Interviewer: The target is profilin from Pneumocystis jirovecii: MSWGDYINKSLLETGKITNAAIASREGTSVWASNDGFSLGLDELKILASGFDDPTQILGSGFYLSGKKYVAIRVEGRSIYGKQGSESVYCVQTGKTIIIACFHKTTQTGEAVKIVETLSDYLISVGF

The starting nanobody, numbered sequentially along its chain, is: QVQLQESGGGLVQAGGSLRLSCAAAGRTDSLIARGWFRQAPGKEREFVGTMLLLYDVAYYADSVKGRFIISRDNAKNTVYLQMNSLKPEDTAVYYCAALEGRRGRSAQWDYWGQGTQVTVSS

In silico complex, binder last:
């Protein structure tokens, strides 16, 4: 099973997620993303550190694919951010970070459920 | 609590087909995935495939991809494993399993059936 399959089948093909990526939990590499969602390693390092200590991202926000998001909520395993009419929900697993962007026309609870379902599955199979 | 029961196992010739069923009872509204695992004699239990229930997205182990198909019948609260082009290597006890959302960081699934034997003869 390829990492691209998870992005496509579980995230993008729902029709509710506009950009998605899976990266290493440490923020050192991008394992898959859709075209046009280009994550820099400097962006990923800051995001990954936010799961351990959210002080920086709560104060200064974070960047994904060149866009700045305000960190609205950080809850252990998840980071929720906003940039205009777009939101992003990021979830850590043991070995990964799942990143999913969605537009305000998608209910936040629905986007969260989509990402959390994939996250719980990846954990269950060792990631 | 969720109780799972497999059925449909048996003896089949190589190249043949078999459909396993996994009926679920109890409180199933918190489940996010239903899956199939198998264990051959002397080997570790291995992943066969899963269906993530939110959008019915299926994932398979490489050894069965293209031959096995997971489907479900929501009215019967039952998940199926259609096994085609069976090989002697598919001989194992097959277990269904279910995963609840938002559990610890364990790699274990939450509920398991008792297993059904599948034997593929040459």
């Amino acid at each position: 099973m390829s990492w691209g399959d998870y992005i496509n089948k579980s995230l993008l093909e729902t029709g509710k997620i506009t950009n998605a990526a899976i990266a290493s939990r440490e923020g050192t590499s991008v394992w898959a993303s859709n075209d046009g969602f280009s994550l820099g390693l400097d962006e990923l390092k800051i995001l990954a550190s936010g799961f351990d200590d959210p002080t920086q991202i709560l104060g200064s926000g974070f960047y994904l694919s060149g866009k700045k998001y305000v960190a609205i909520r950080v809850e252990g395993r998840s980071i929720y951010g906003k940039q205009g009419s777009e939101s992003v929900y990021c979830v850590q697993t043991g070995k990964t970070i799942i990143i999913a962007c969605f537009h305000k026309t998608t209910q936040t609870g629905e986007a969260v459920k989509i990402v959390e379902t994939l996250s719980d599955y990846l954990i269950s199979v060792g990631f | 609590q969720v109780q799972l029961q497999e059925s449909g196992g048996g003896l089949v010739q190589a190249g043949g087909s078999l459909r396993l069923s996994c009926a679920a009872a109890g409180r199933t509204d918190s489940l996010i995935a239903r899956g199939w695992f198998r264990q051959a004699p002397g080997k570790e239990r291995e992943f066969v495939g899963t269906m993530l229930l939110l959008y019915d997205v299926a994932y398979y182990a490489d050894s069965v991809k293209g031959r096995f198909i997971i489907s479900r019948d929501n009215a019967k609260n039952t998940v199926y494993l259609q096994m085609n082009s069976l090989k002697p290597e598919d001989t194992a006890v097959y277990y269904c399993a279910a995963l609840e959302g938002r559990r610890g960081r364990s790699a274990q699934w939450d509920y398991w059936g008792q297993g059904t034997q599948v034997t593929v003869s040459s």

Designer: All structures and outcomes here are computed predictions, plausible but not confirmed by measurement.

Interviewer: Is Y59W, in CDR2, an improvement or a regression over our reference, the starting design?

Designer: A large predicted regression. The binder's Tyr59 rests against target Met1, Tyr6, Lys9 and Tyr121 and hydrogen-bonds to Ser10. Tryptophan still touches Ser10 but loses that bond and the Lys9 contact, while CDR3 contacts rearrange. The bigger ring, lacking a hydroxyl, probably fits this site poorly.

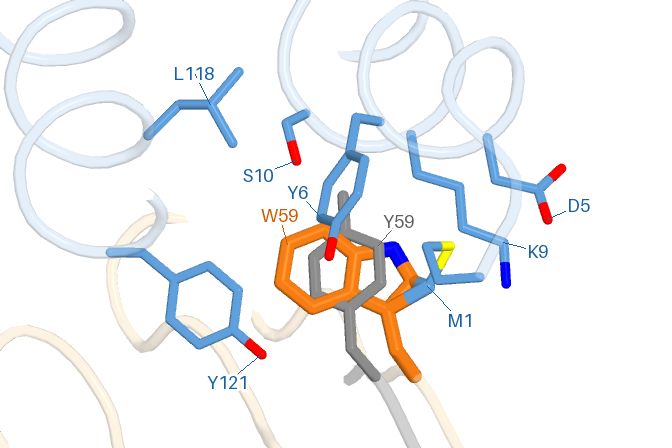
Y59W near target Tyr6, Ser10 and Tyr121, with the old side chain gray, the new one orange and target residues blue. The close-ups each come from a single predicted structure, whose polar contacts are dashed; some don't hold up in repeat predictions, and the text doesn't count them.

Interviewer: Is the nanobody a worse binder after I32H, in CDR1?

Designer: Yes, it is predicted to bind far worse. The binder's Ile32 lies against target Thr117 and Asp120, and histidine leaves no reliable binding pose. A flat, polar ring may be a poor replacement for a compact aliphatic group against this helix.

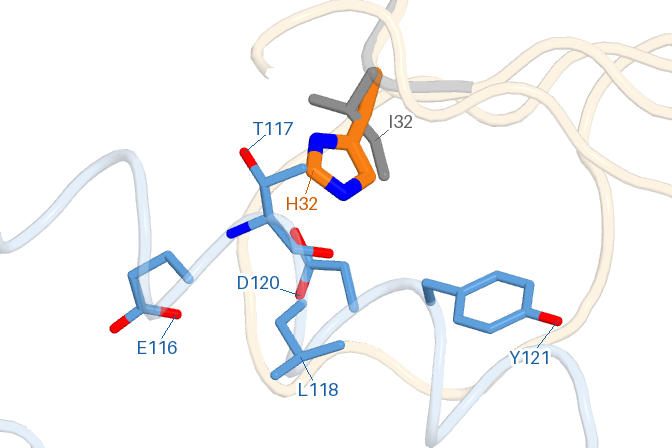
I32H overlaid on the reference pose, beside target Thr117 and Asp120.

Interviewer: Does the L54I variant, in CDR2, hold the target more tightly?

Designer: Seemingly not; its modelled grip stays similar. Isoleucine keeps leucine's contacts with target Lys113 and Ile114 and adds Thr117. The site appears to accept either aliphatic shape, and the reference keeps leucine.

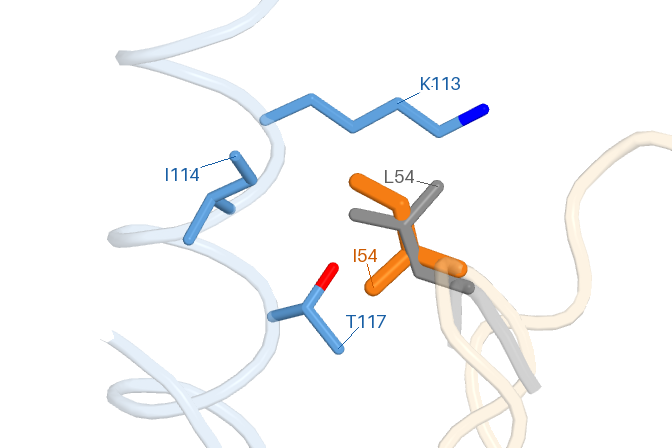
L54I beside target Lys113, Ile114 and Thr117.

Interviewer: Would I32Y hurt the binder's grip?

Designer: Yes, it is expected to weaken binding greatly. Where isoleucine fits against target Thr117 and Asp120, tyrosine leaves the binder without a dependable placement. Together with histidine, this suggests there is little room for an aromatic ring.

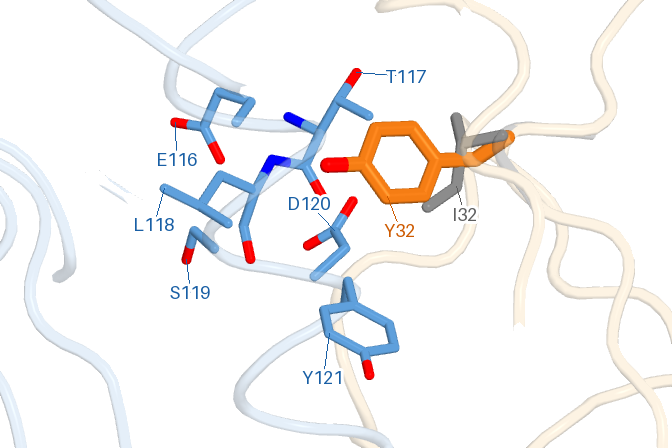
I32Y overlaid on the reference pose, near target Thr117, Asp120 and Tyr121.

Interviewer: Is binding gained or reduced with L54G and Y59D in CDR2, plus G104L in CDR3?

Designer: Sharply reduced in the prediction, with no trustworthy pose. Glycine removes the side chain that meets target Lys113 and Ile114, and aspartate puts a charge where tyrosine meets target Tyr6 and Tyr121. The binder's Gly104 has no stable contact to lose, but the three effects cannot be separated.

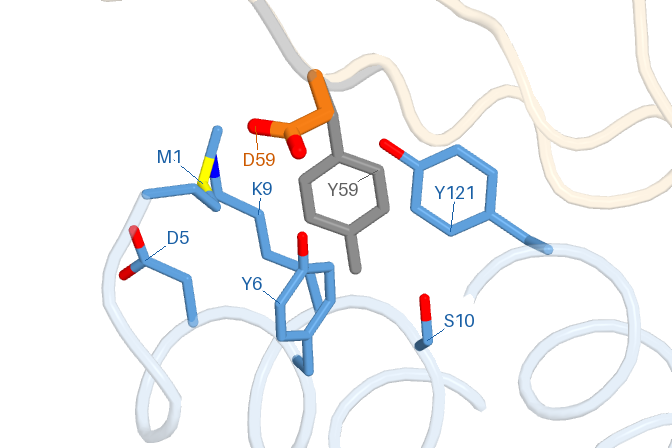
Y59D overlaid on the reference pose, near target Asp5, Tyr6 and Tyr121.

Interviewer: Is the variant with Y55R, Y59V and G104N worth pursuing for binding?

Designer: No, its predicted binding is far worse and its placement uncertain. In the reference, CDR2's Tyr55 touches target Thr14 and Ile114 and hydrogen-bonds to Glu110, while the binder's Tyr59 bonds to target Serine's hydroxyl-bearing site at position 10. Removing both rings plausibly strips away too much packing, though G104N may contribute.

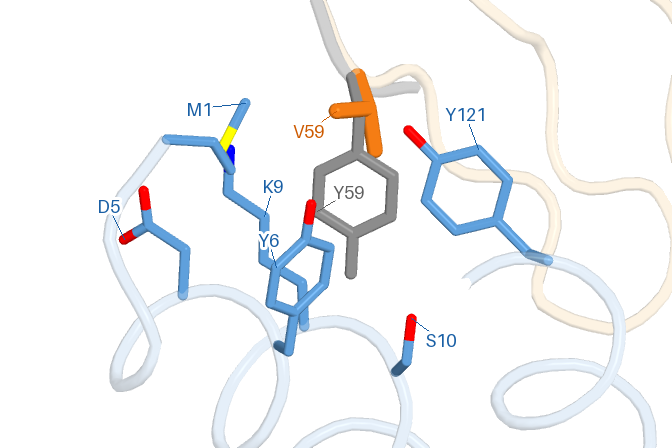
Y59V overlaid on the reference pose, near target Tyr6, Lys9 and Ser10.

Interviewer: Are T50I, A58G and Y59D together, all in CDR2, an improvement or a regression?

Designer: A large computed regression, without a settled pose. In the reference, binder Thr50 meets target Tyr121, and binder Ala58 only grazes target Lys9. Losing the broad contacts of the binder's Tyr59 is a likely cause, but this variant does not isolate it.

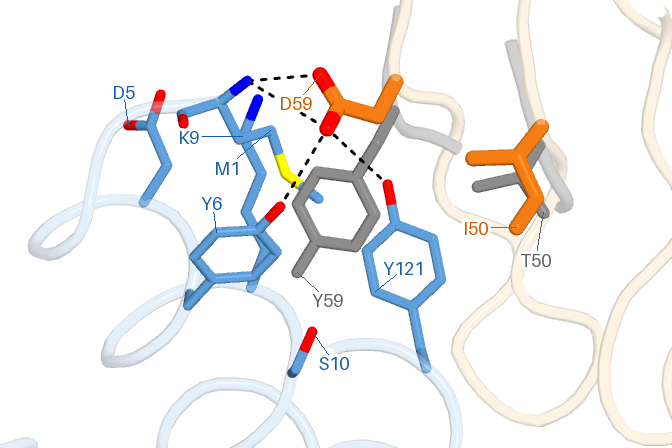
Y59D and T50I near target Tyr6, Lys9 and Tyr121.

Interviewer: Does the nanobody bind worse with I32P in CDR1 and G101S in CDR3?

Designer: Yes, it is predicted to bind worse. Proline keeps the contact with target Asp120 but loses Thr117. The new serine hydrogen-bonds to Asp120, which glycine only brushes, and binder Ala107 also settles against it. These gains apparently fail to offset lost packing or altered loop flexibility.

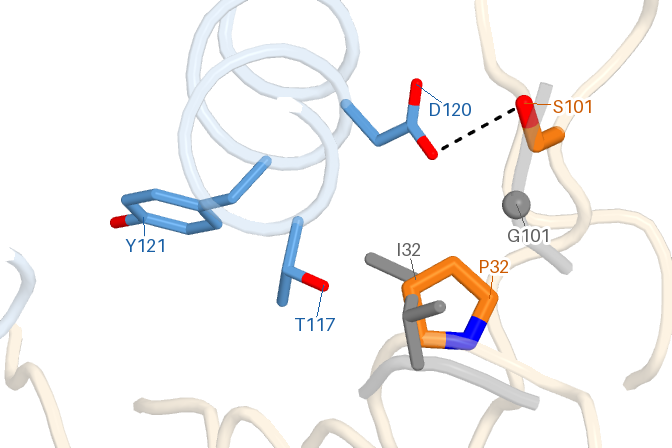
I32P and G101S beside target Thr117, Asp120 and Tyr121.

Interviewer: Does Y55G give a tighter hold?

Designer: Seemingly not; the modelled grip loosens. Tyrosine's packing against target Thr14 and Ile114 disappears, along with its hydrogen bond to Glu110. Glycine makes no lasting contact in exchange, which suggests this position needs a side chain with reach.

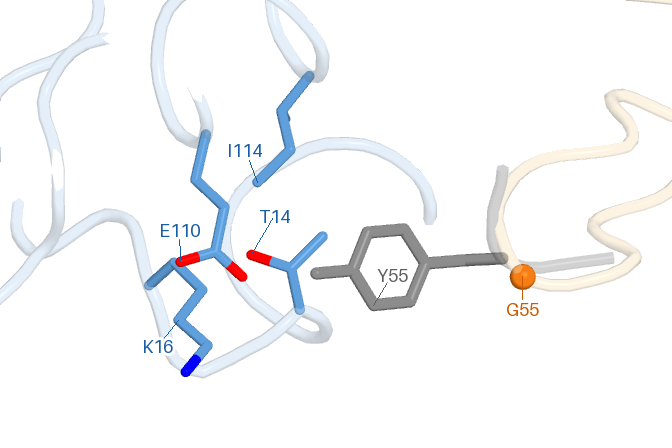
Y55G near target Thr14, Glu110 and Ile114.

Interviewer: Would Y59I hurt the grip?

Designer: Yes, predicted binding weakens. Isoleucine keeps target Met1, Tyr6 and Tyr121 but loses Lys9 and the Ser10 hydrogen bond. Elsewhere, binder Tyr55 leaves target Ile114, and binder Trp109 leaves target Ser124. As with tryptophan, hydrophobic contact alone seems unable to replace tyrosine's shape and hydroxyl.

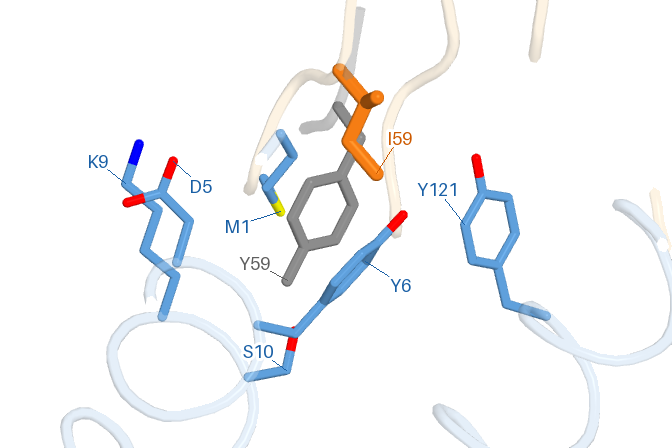
Y59I near target Met1, Tyr6, Ser10 and Tyr121.

Interviewer: Is binding gained or reduced with R102N, in CDR3?

Designer: Greatly reduced in the prediction, and no convincing pose emerges. The binder's Arg102 bonds to target Asp120 through its backbone, which asparagine could also do, so that contact does not explain the result. Arginine's positive charge may suit nearby target Glu116 and Asp120.

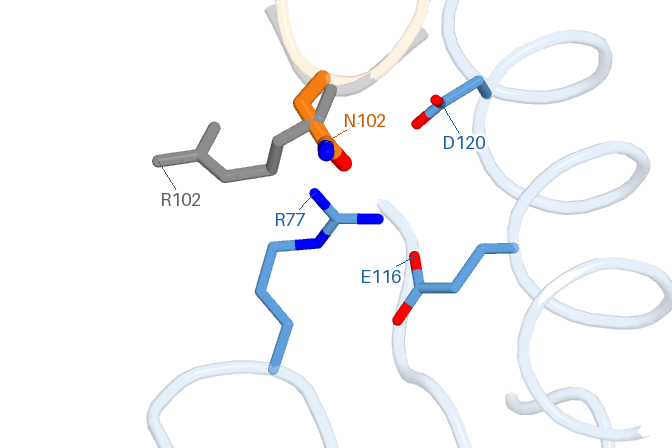
R102N near target Arg77, Glu116 and Asp120.

Interviewer: Is L52Y in CDR2 with A107Y in CDR3 worth pursuing?

Designer: No, it is expected to bind far worse, with no clear placement. In the reference, binder Leu52 sits against target Thr117 and Tyr121, while binder Ala107 skims target Ile123 and Ser124. Either bulky tyrosine could crowd that helix.

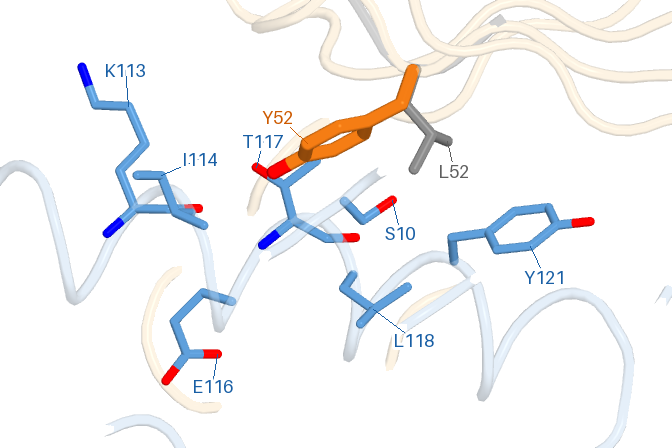
L52Y overlaid on the reference pose, near target Ile114, Thr117 and Tyr121.

Interviewer: Is Y55W with Y59W an improvement or a regression?

Designer: A large predicted regression, leaving the pose unresolved. The reference tyrosines hydrogen-bond to target Glu110 and Ser10, respectively, and tryptophan changes both their size and their bonding geometry. Y59W fares badly alone, so this says little about Y55W itself.

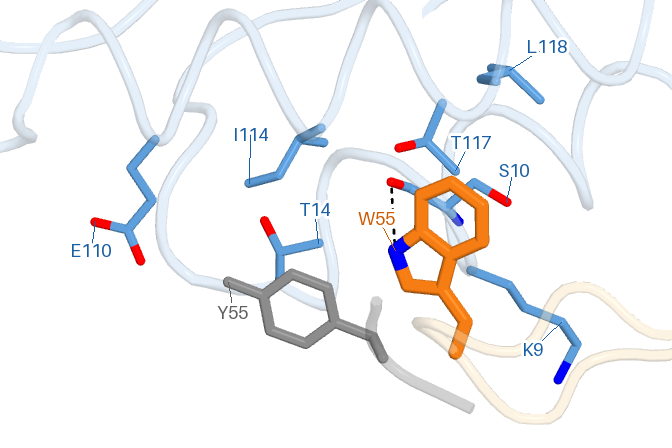
Y55W near target Thr14, Glu110 and Ile114.

Interviewer: Is the nanobody a worse binder after R103G and W109F, both in CDR3?

Designer: No, it is predicted to bind better. Phenylalanine gives up tryptophan's hydrogen bond to target Ser124 but packs against both Ser124 and Tyr121, and binder Gln108 gains a backbone-to-backbone bond with Ser124. The binder's Arg103 has no stable contact, whereas glycine lightly touches target Asp120. A smaller ring and a more flexible loop may seat CDR3 better, though neither is tested alone. This variant becomes the reference.

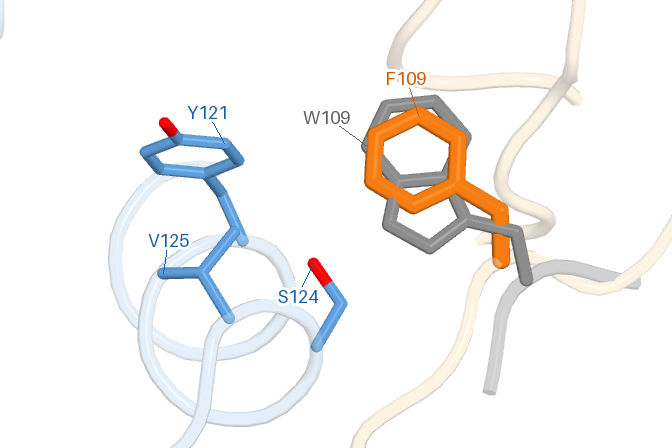
W109F beside target Tyr121, Ser124 and Val125.

Interviewer: Is binding gained or reduced when R105L, S106D and Q108K are added in CDR3?

Designer: Gained, according to the prediction. Binder Arg105 only grazes target Ile123, but leucine nestles against target Arg77, Gln92 and Thr93, and the backbone of binder Gly104 bonds to Arg77. A neutral side chain may approach that positive residue more easily.

The binder's Asp106 and Lys108 make only glancing contact, and the backbone bond from position 108 is lost. Meanwhile, binder Tyr59 and Ala107 gain packing against target Tyr121 and Asp120, respectively. The credit cannot be divided, and all three substitutions enter the reference.

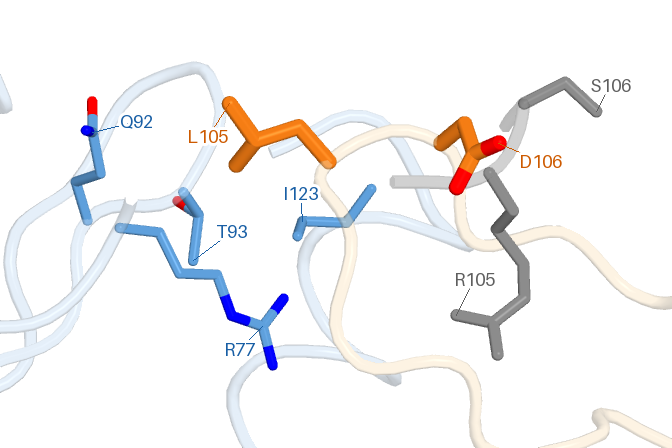
R105L and S106D near target Arg77, Gln92, Thr93 and Ile123, with the earlier binder overlaid on the variant's pose.

Interviewer: Is L54F with Y55H, in CDR2, worth pursuing?

Designer: No, computed binding is worse. In the current reference, binder Tyr55 contacts target Ser10, Thr14, Ile114 and Thr117 and hydrogen-bonds to the backbone of Ile114 and Leu118. Histidine retains only Thr14, perhaps because it is too short. Phenylalanine keeps leucine's contacts with target Lys113 and Ile114 but loses Thr117, so either substitution could contribute.

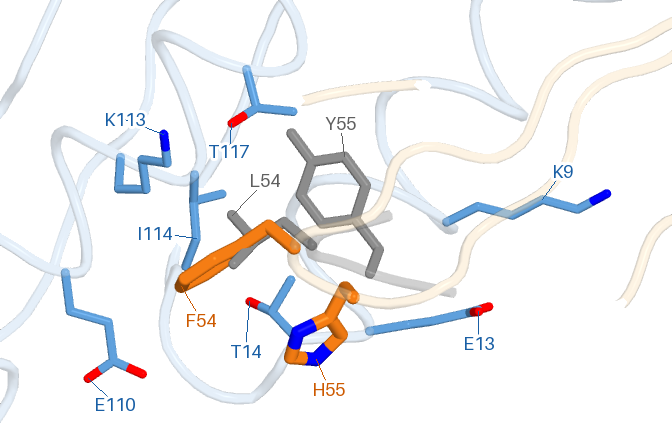
Y55H and L54F near target Thr14, Lys113, Ile114 and Thr117.

Interviewer: Would L53F, also in CDR2, hurt the grip?

Designer: No, it is predicted to improve it. Neither leucine nor phenylalanine makes a lasting target contact here, so direct contacts do not explain the gain. The backbone of binder Gly103 acquires a hydrogen bond to target Asp120, which may reflect an indirect shift in the loops. L53F joins the reference.

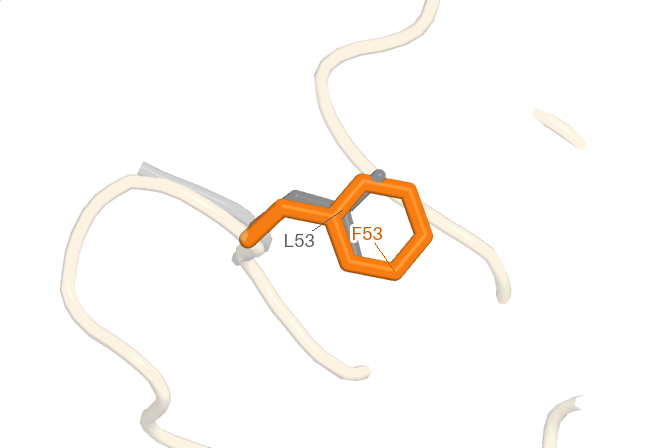
L53F, with no target residue close enough to be drawn.

Interviewer: Is binding gained or reduced with T50R in CDR2 and L105Q in CDR3?

Designer: Heavily reduced in the prediction, with no reliable pose. Arginine puts a long, charged chain where threonine meets target Tyr121. Glutamine puts a polar amide where leucine meets target Arg77, Gln92 and Thr93. Crowding, lost nonpolar packing or both could be responsible, and neither substitution is kept.

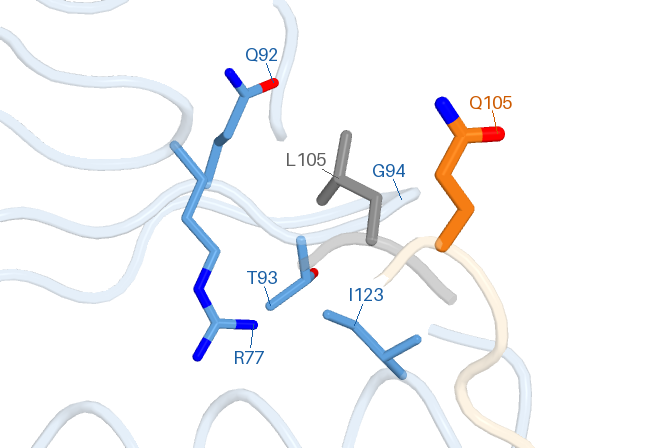
L105Q overlaid on the reference pose, near target Arg77, Gln92 and Thr93.

Interviewer: Which design comes out best overall?

Designer: The one carrying L53F, R103G, R105L, S106D, Q108K and W109F. It is predicted to bind far better than the start, and its interface is modelled with confidence: QVQLQESGGGLVQAGGSLRLSCAAAGRTDSLIARGWFRQAPGKEREFVGTMLFLYDVAYYADSVKGRFIISRDNAKNTVYLQMNSLKPEDTAVYYCAALEGRGGLDAKFDYWGQGTQVTVSS

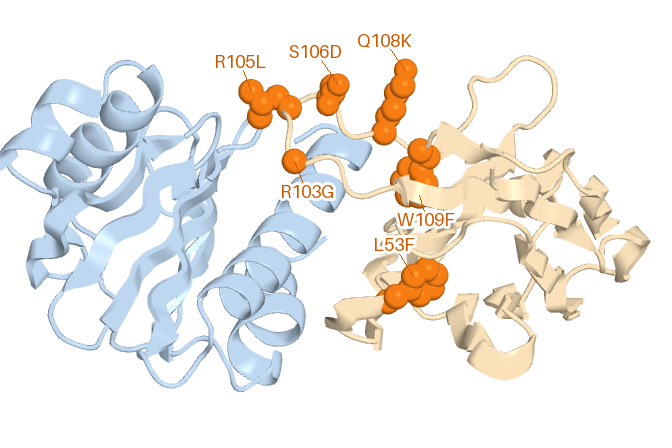
The final complex, with the target pale blue, the binder pale orange and side chains that differ from the start as orange spheres.

Interviewer: What does this target want from a binder?

Designer: The predictions favor close packing against the helices near its two ends. In CDR2, they favor Tyr59, bonding to target Ser10, and Tyr55, reaching the backbone of target Ile114 and Leu118. Modestly sized side chains cover the target's stretch from Lys113 to Tyr121: the binder's Ile32, Thr50, Leu52 and leucine or isoleucine at 54. Phe53 appears to help indirectly. From the framework, Phe47 meets target Tyr121 and Val125, and Asp62 bonds to the backbone of target Met1.

In CDR3, they favor keeping Arg102, followed by glycines at 103 and 104, a stretch whose backbone bonds to target Asp120 and Arg77. The binder's Leu105, Ala107 and Phe109 add nonpolar packing, though the CDR3 gains are supported only as combinations.

The predictions argue against aromatic rings at binder position 32, replacing Tyr55 or Tyr59, and exchanging Arg102 for asparagine. Less certainly, since those substitutions come with others, they disfavor extra bulk at 50, 52 and 107.